# Editing a minibinder against a chitobiose EIIA component

A glycine sits midway along the main helix of this site, leaving a spot with no side chain between hydrophobic residues and polar ones. The target is the PTS system N,N'-diacetylchitobiose-specific EIIA component, and a 94-residue minibinder meets it with helices 1 and 4. Structures and outcomes alike come from a prediction model, with nothing measured in a lab.

Target: MDLEEQVMGIIINAGQSRSLCYEALRHAKNGQFTEAEGLMKEAQEFANQAHLVQTKLIEADEGSGKTKMTLVMVHAQDHLMTSMLAKELVTELIELHKRIA

Starting binder: IFRLLLRLLKIAARLFKKMFGKDPDVDKFFDKAEKIAKEAADDDEGADDEEGAKVVRRRFRREMTALADDFEKKHGTVNARNLKFQVEFLVDLV

The two are predicted to dock like this:
């Protein structure tokens, strides 16, 4: 698979995960916790897909060091990490809204 | 750099359609984004010095960010927020 396609595959999946987290939080703010949990499960699925692309790259390299790590790929991983942090924080924010509801 | 961003935008448009289905508003978003990137690539190739190149990069960042923000405000959908995430990634490369 083309590295540029892998980069955009990571970014689109990570972006969907983050977007679904924001939508879930919006529902939680309105007390719609069942809807929020469903959206968070969907967000996890997209996060898993983005991570799978990264894992397949590591497996194909097998520690050889021949896979070129481009700055574009490193940058894509930074945005994947921020989307994962957003998901963790939204999980806590949803719990908080449950407690204060 | 802008020729790379244009290639990435074309890939994103194809993958987005495959994953989420055809959407005329999303298609228009990518058409505008590709136009911005192509104009930046052309202007960057014509820049004679670093100051000219910085102007092109600043304009690209401004125009792409505005496109994504306006699209998100207009549509307010999960897909619109995803496109904003993609723009954040692309702008950060520049």
């Amino acid at each position: 698979m083309d590295l540029e396609e892998q980069v955009m595959g990571i970014i689109i999946n990570a972006g969907q995960s983050r977007s679904l987290c924001y939508e879930a939080l919006r529902h939680a703010k309105n007390g719609q916790f069942t809807e929020a949990e469903g959206l968070m499960k969907e967000a996890q699925e997209f996060a898993n897909q983005a991570h799978l692309v990264q894992t397949k790259l590591i497996e194909a390299d097998e520690g050889s060091g021949k896979t070129k790590m481009t700055l574009v790929m490193v940058h894509a991983q930074d945005h994947l990490m921020t989307s994962m942090l957003a998901k963790e924080l939204v999980t806590e924010l949803i719990e908080l809204h449950k407690r204060i509801a | 750099i802008f020729r790379l961003l244009l290639r990435l935008l074309k890939i994103a448009a194809r993958l987005f359609k495959k994953m989420f289905g055809k959407d005329p508003d999303v298609d228009k978003f990518f058409d505008k984004a590709e136009k911005i990137a192509k104009e930046a690539a052309d202007d960057d190739e014509g820049a004679d010095d670093e100051e000219g190149a910085k102007v092109v990069r600043r304009r690209f960042r401004r125009e792409m960010t505005a496109l994504a923000d306006d699209f998100e405000k207009k549509h307010g959908t999960v897909n619109a927020r995803n496109l904003k995430f993609q723009v954040e990634f692309l702008v950060d490369l520049v």

Each variant is built on the best design so far and compared with it. Edited positions are always the binder's, and edits carry forward only where stated.

## L to Y at position 15

This variant is a poorer predicted binder. On helix 1, leucine rests against target M8 and I12, whereas tyrosine trades M8 for G9. Its hydroxyl may suit this hydrophobic patch poorly.

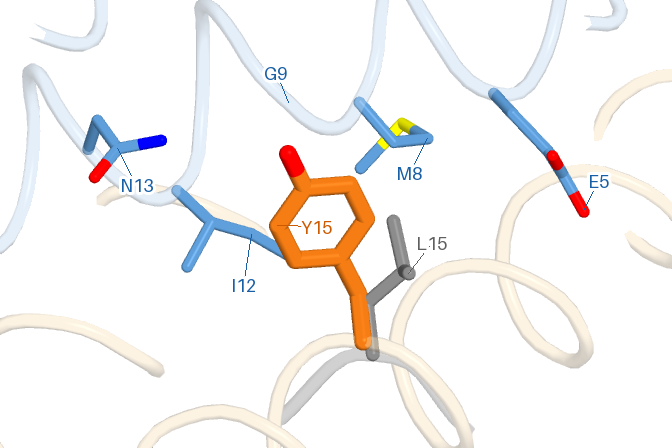
L to Y at position 15, with the old side chain gray, the new one orange, and target residues including M8, G9 and I12 blue. In every panel, a dashed line is a polar contact in that particular model; the text follows the consensus of the predictions, so the two can differ.

## I to L at position 11, E to Q at position 88

Predicted affinity is far lower. Leucine keeps target E4 and E5 but loses M8, while neutral glutamine on helix 4 gives up the salt bridge to target R18. Binder F85 also loses some packing. Either edit could be responsible.

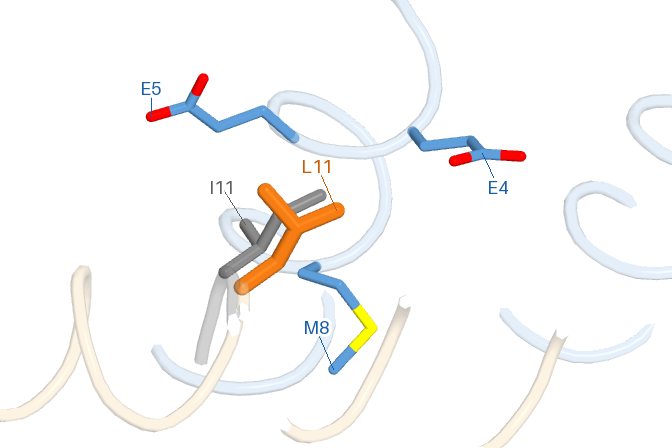
I to L at position 11, beside target E4, E5 and M8.

## L to G at position 8, V to Q at position 78

Predicted binding is much weaker. Leucine originally covers target E4 and M8, and valine lies against target L20 and E23. Neither replacement can be placed reliably, so lost packing or a helix loosened by glycine are only guesses.

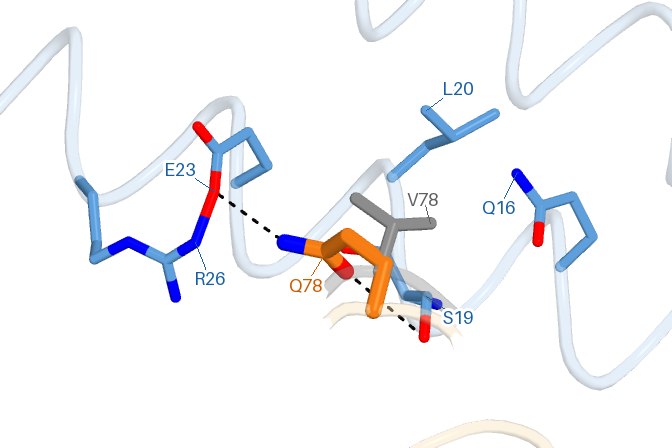
V to Q at position 78, with target S19, L20 and E23.

## A to G at position 12, Q to M at position 86

The pair is predicted to boost binding, and both edits carry forward. Position 12 only grazes the target either way. Glutamine lies against target I11 and I12, and methionine against M8 and I11. A flexible, nonpolar chain plausibly suits that surface better, though its effect is not isolated.

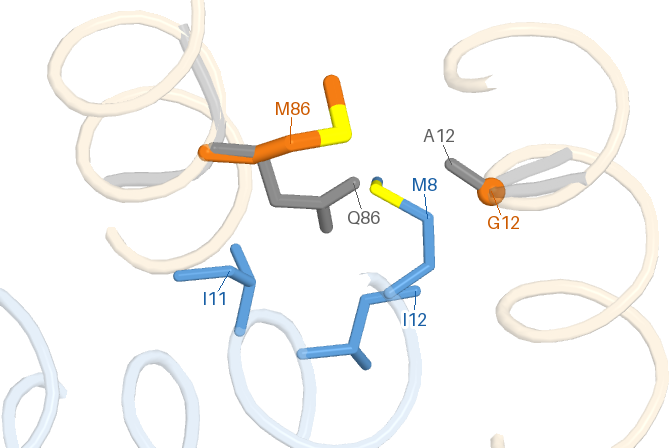
Q to M at position 86 and A to G at position 12, near target M8, I11 and I12.

## N to H at position 79, F to Q at position 85

Predicted affinity is about the same. Position 79 stays on the fringe of target Q16. Phenylalanine spreads over target G15 and its surroundings, while glutamine keeps only R18, and binder E88 loses its salt bridge. The contacts don't explain why these losses are tolerated.

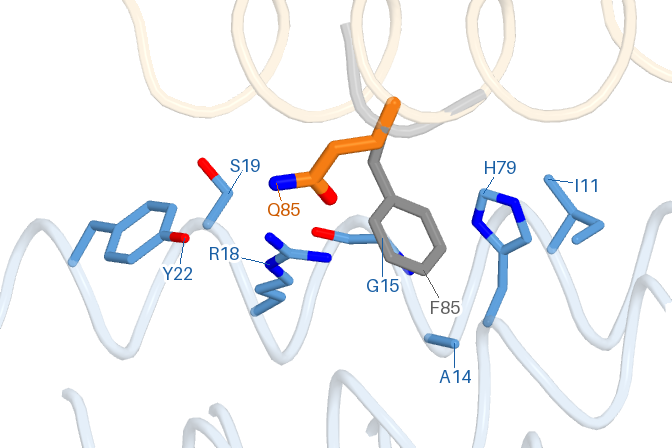
F to Q at position 85, with target A14, G15, R18 and H79.

## N to F at position 82

This edit is predicted to diminish binding sharply. From helix 4, asparagine hydrogen bonds to the backbone of target I12 and Q16 and to the Q16 side chain. Phenylalanine occupies the same spot over target G15 but cannot make those bonds, which likely explains the drop.

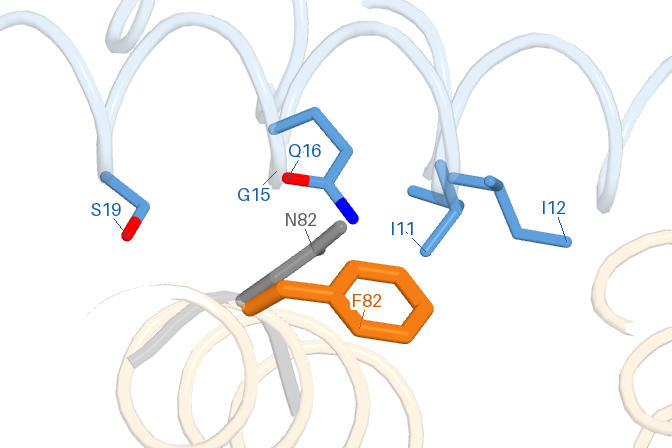
N to F at position 82, against target I12, G15 and Q16.

## R to K at position 81

Predicted binding holds steady. Lysine keeps arginine's packing against target S19 and Y22 but drops the hydrogen bonds to S19, suggesting that they contribute little.

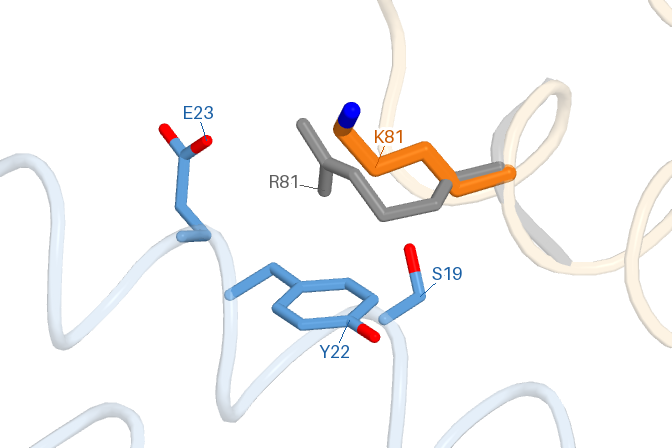
R to K at position 81, beside target S19, Y22 and E23.

## R to K at position 7

Predicted affinity hardly moves. Both residues offer a positive charge from helix 1, so the salt bridge to target E4 survives.

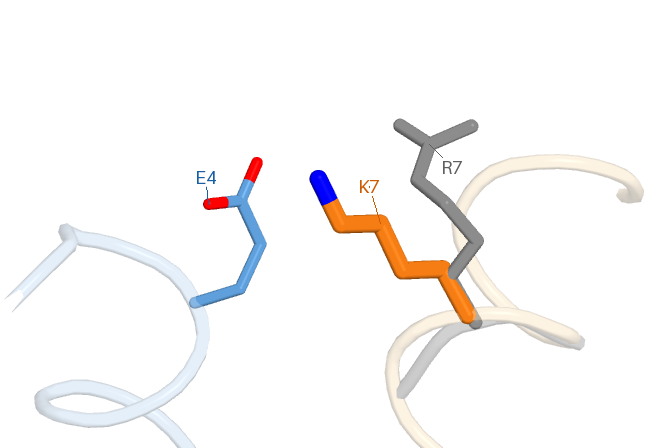
R to K at position 7, with target E4.

## L to F at position 15, N to T at position 79

The result is a comparable predicted binder. Leucine here touches only target M8, while phenylalanine reaches M1, E5, G9 and I12. Position 79 remains peripheral. A ring can evidently fit at position 15, so size alone probably doesn't explain the tyrosine result.

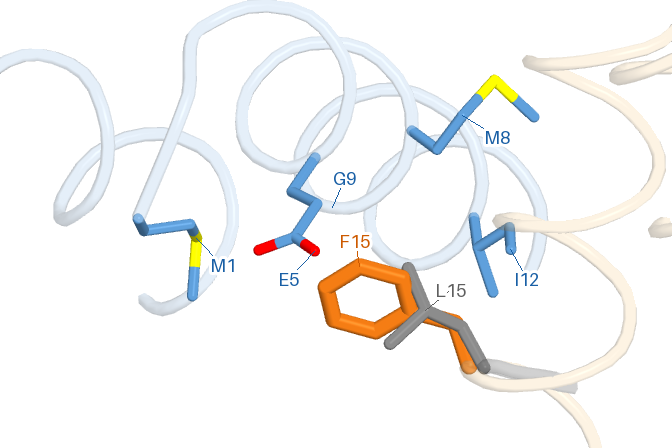
L to F at position 15, among target M1, E5, M8, G9 and I12.

## L to H at position 93

Predicted binding is essentially unchanged. Near the end of helix 4, histidine keeps leucine's contact with target H75, hydrogen bonds to it and reaches V72. Binder L15 and F85 lose some contacts, perhaps offsetting this.

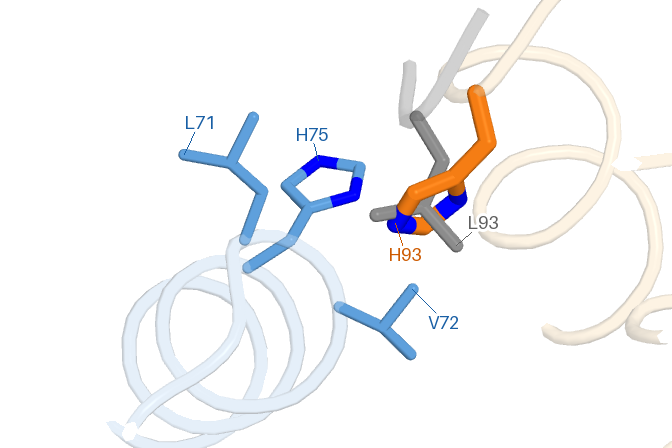
L to H at position 93, near target V72 and H75.

## M to K at position 19

Predicted affinity is higher, and the edit is kept. Methionine on helix 1 lies against target I12 and F46. Lysine retains F46 and adds hydrogen bonds to target N13 and Q49. Its carbon chain and terminal amine seem well matched to this boundary between nonpolar and polar surface.

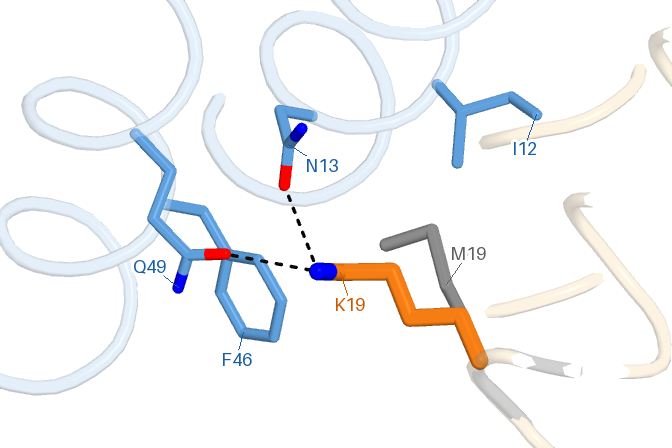
M to K at position 19, with target I12, N13, F46 and Q49.

## K to M at position 19, N to R at position 82

This is a far poorer predicted binder. Methionine gives up the bonds to target N13 and Q49, undoing the previous gain. Arginine still bonds to target Q16 but loses asparagine's backbone bonds and its fit over target G15, which probably adds to the damage.

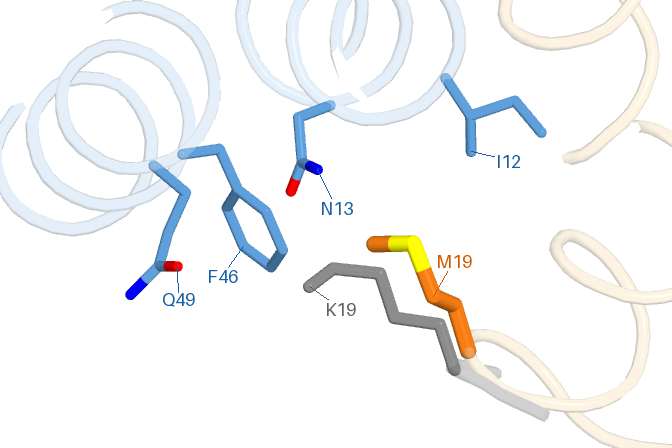
K to M at position 19, with target I12, N13, F46 and Q49.

## M to R at position 86

Predicted binding is far weaker. Arginine keeps target M8 and I11 but loses I12, and binder N82 loses part of its hold on target Q16. A charge in this hydrophobic patch is likely costly and may disturb the neighboring bonds.

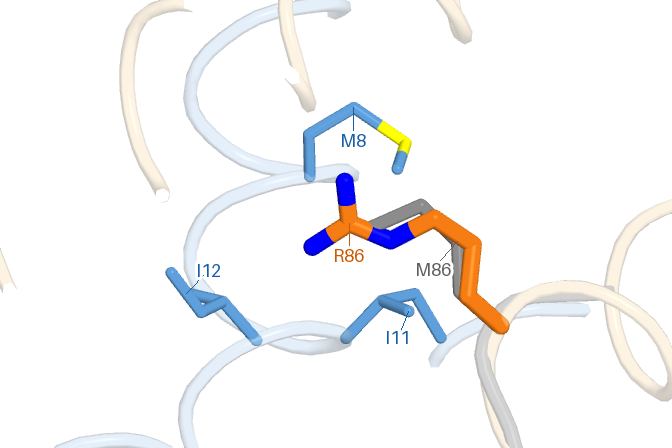
M to R at position 86, against target M8, I11 and I12.

## M to L at position 86, D to L at position 92

Together these are predicted to diminish binding. Branched leucine at position 86 misses target I12, which methionine reaches. At position 92, leucine cannot replace aspartate's hydrogen bonds to target H75 and H79. Either loss could matter.

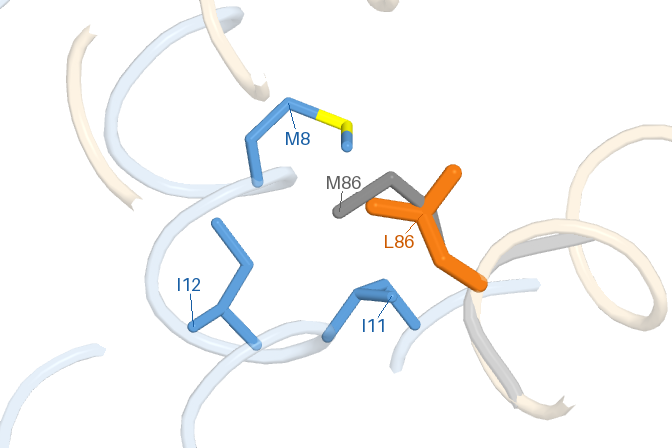
M to L at position 86, against target M8, I11 and I12.

## L to F at position 4, R to W at position 7

Predicted affinity stays level. Phenylalanine adds target V72 to leucine's contact with E4, while tryptophan replaces the salt bridge to E4 with packing. This end of helix 1 looks permissive, unless the effects cancel.

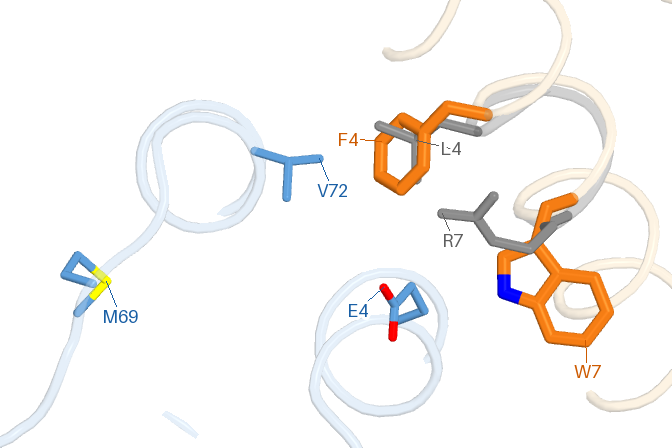
L to F at position 4 and R to W at position 7, near target E4, M69 and V72.

## F to Y at position 89, D to E at position 92

Predicted binding is much the same. Tyrosine keeps the ring's contacts with target V7, I11, H75, A76 and H79, adding hydrogen bonds to H75 and the V72 backbone. The longer glutamate bonds to target H75 but no longer to H79. Both edits largely preserve the local chemistry.

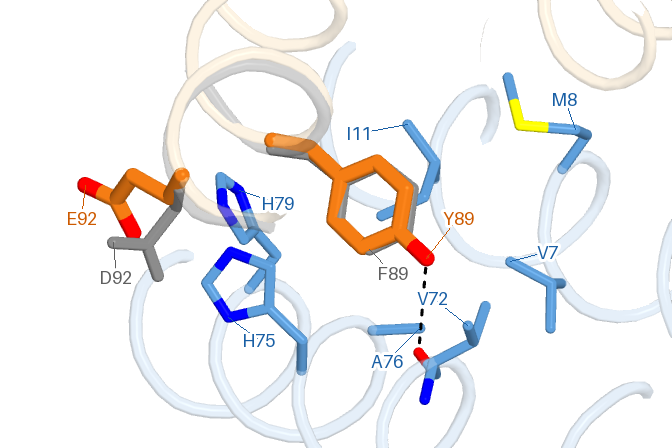
F to Y at position 89 and D to E at position 92, with target V7, I11, V72, H75 and H79.

## I to T at position 11, R to G at position 81

This variant is a better predicted binder, and both edits carry forward. Threonine keeps target E5 and M8 but leaves E4. Glycine gives up arginine's hydrogen bonds to target S19, packing against Y22 and salt bridge to E23. Binder R7 gains packing against target E4, but the contacts offer no clear reason for the improvement.

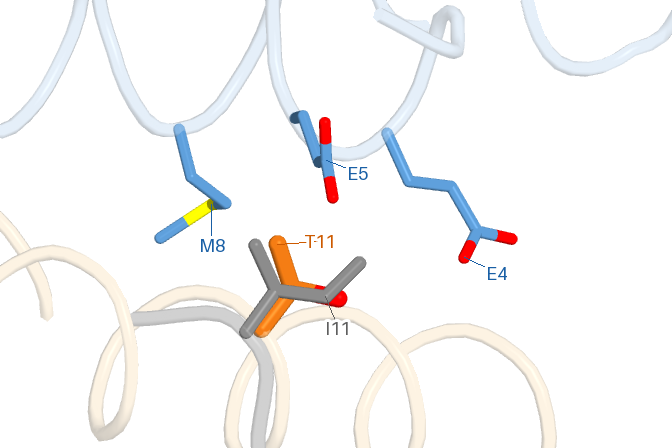
I to T at position 11, beside target E4, E5 and M8.

## T to I at position 11, G to A at position 52

Predicted affinity shows no real change. Isoleucine regains target E4, and position 52, on helix 3, makes no consistent target contact with either residue. This suggests that the preceding gain owes more to glycine at position 81, although the alanine keeps it from being a clean test.

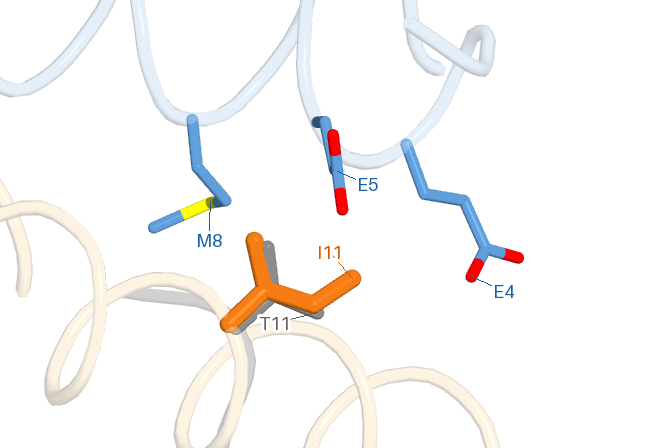
T to I at position 11, beside target E4, E5 and M8.

## L to N at position 4, L to V at position 93

The variant is a similar predicted binder. Leucine at position 4 only brushes target E4 and V72, so asparagine has little to lose by making no lasting contact. At position 93, valine touches target H75 as leucine does.

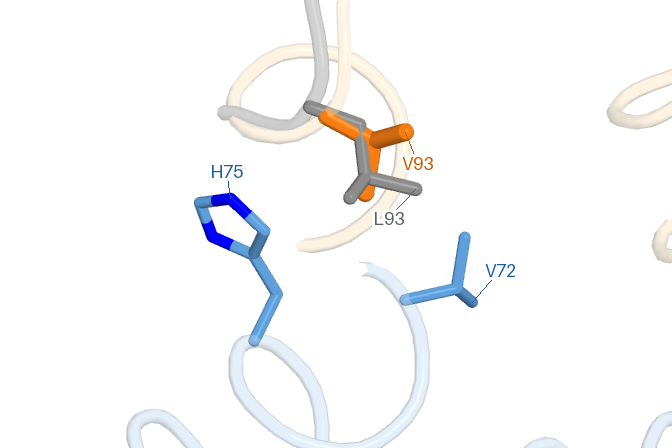
L to V at position 93, near target V72 and H75.

## The best design overall

The best design combines A to G at position 12, Q to M at position 86, M to K at position 19, I to T at position 11 and R to G at position 81. Its predicted binding is far stronger than the starting binder's, and its interface is modelled with confidence.

Final binder: IFRLLLRLLKTGARLFKKKFGKDPDVDKFFDKAEKIAKEAADDDEGADDEEGAKVVRRRFRREMTALADDFEKKHGTVNAGNLKFMVEFLVDLV

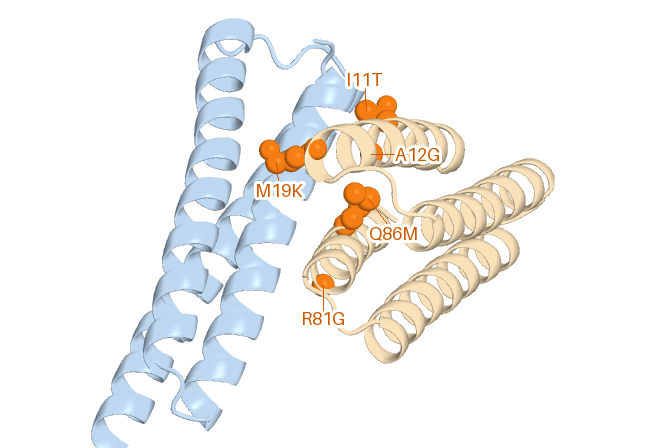
The final complex, with the target pale blue, the binder pale orange, and side chains that differ from the start as orange spheres.

## What this target wants from a binder

The predictions favor a compact hydrogen bonding residue next to a hydrophobic one on helix 4. Binder N82 sits over target G15 and bonds to the nearby backbone, while binder M86 covers target M8, I11 and I12. On helix 1, they favor lysine at position 19, bridging target F46 and the polar N13 and Q49.

Around that core, the favored design keeps an aromatic ring at binder position 89, an acid at 92 facing the target's histidines, an acid at 88 facing target R18, and hydrophobic residues at 8 and 78. Evidence for these comes from paired edits, so it is less certain. Binder position 81 appears to need no long side chain, and positions 4, 7, 79, 85 and 93 tolerate the replacements tried.

The predictions argue against bulky residues at binder position 82, arginine at 86 and tyrosine at 15. They also caution against chasing contacts alone, since a side chain can touch more of this target without raising predicted affinity.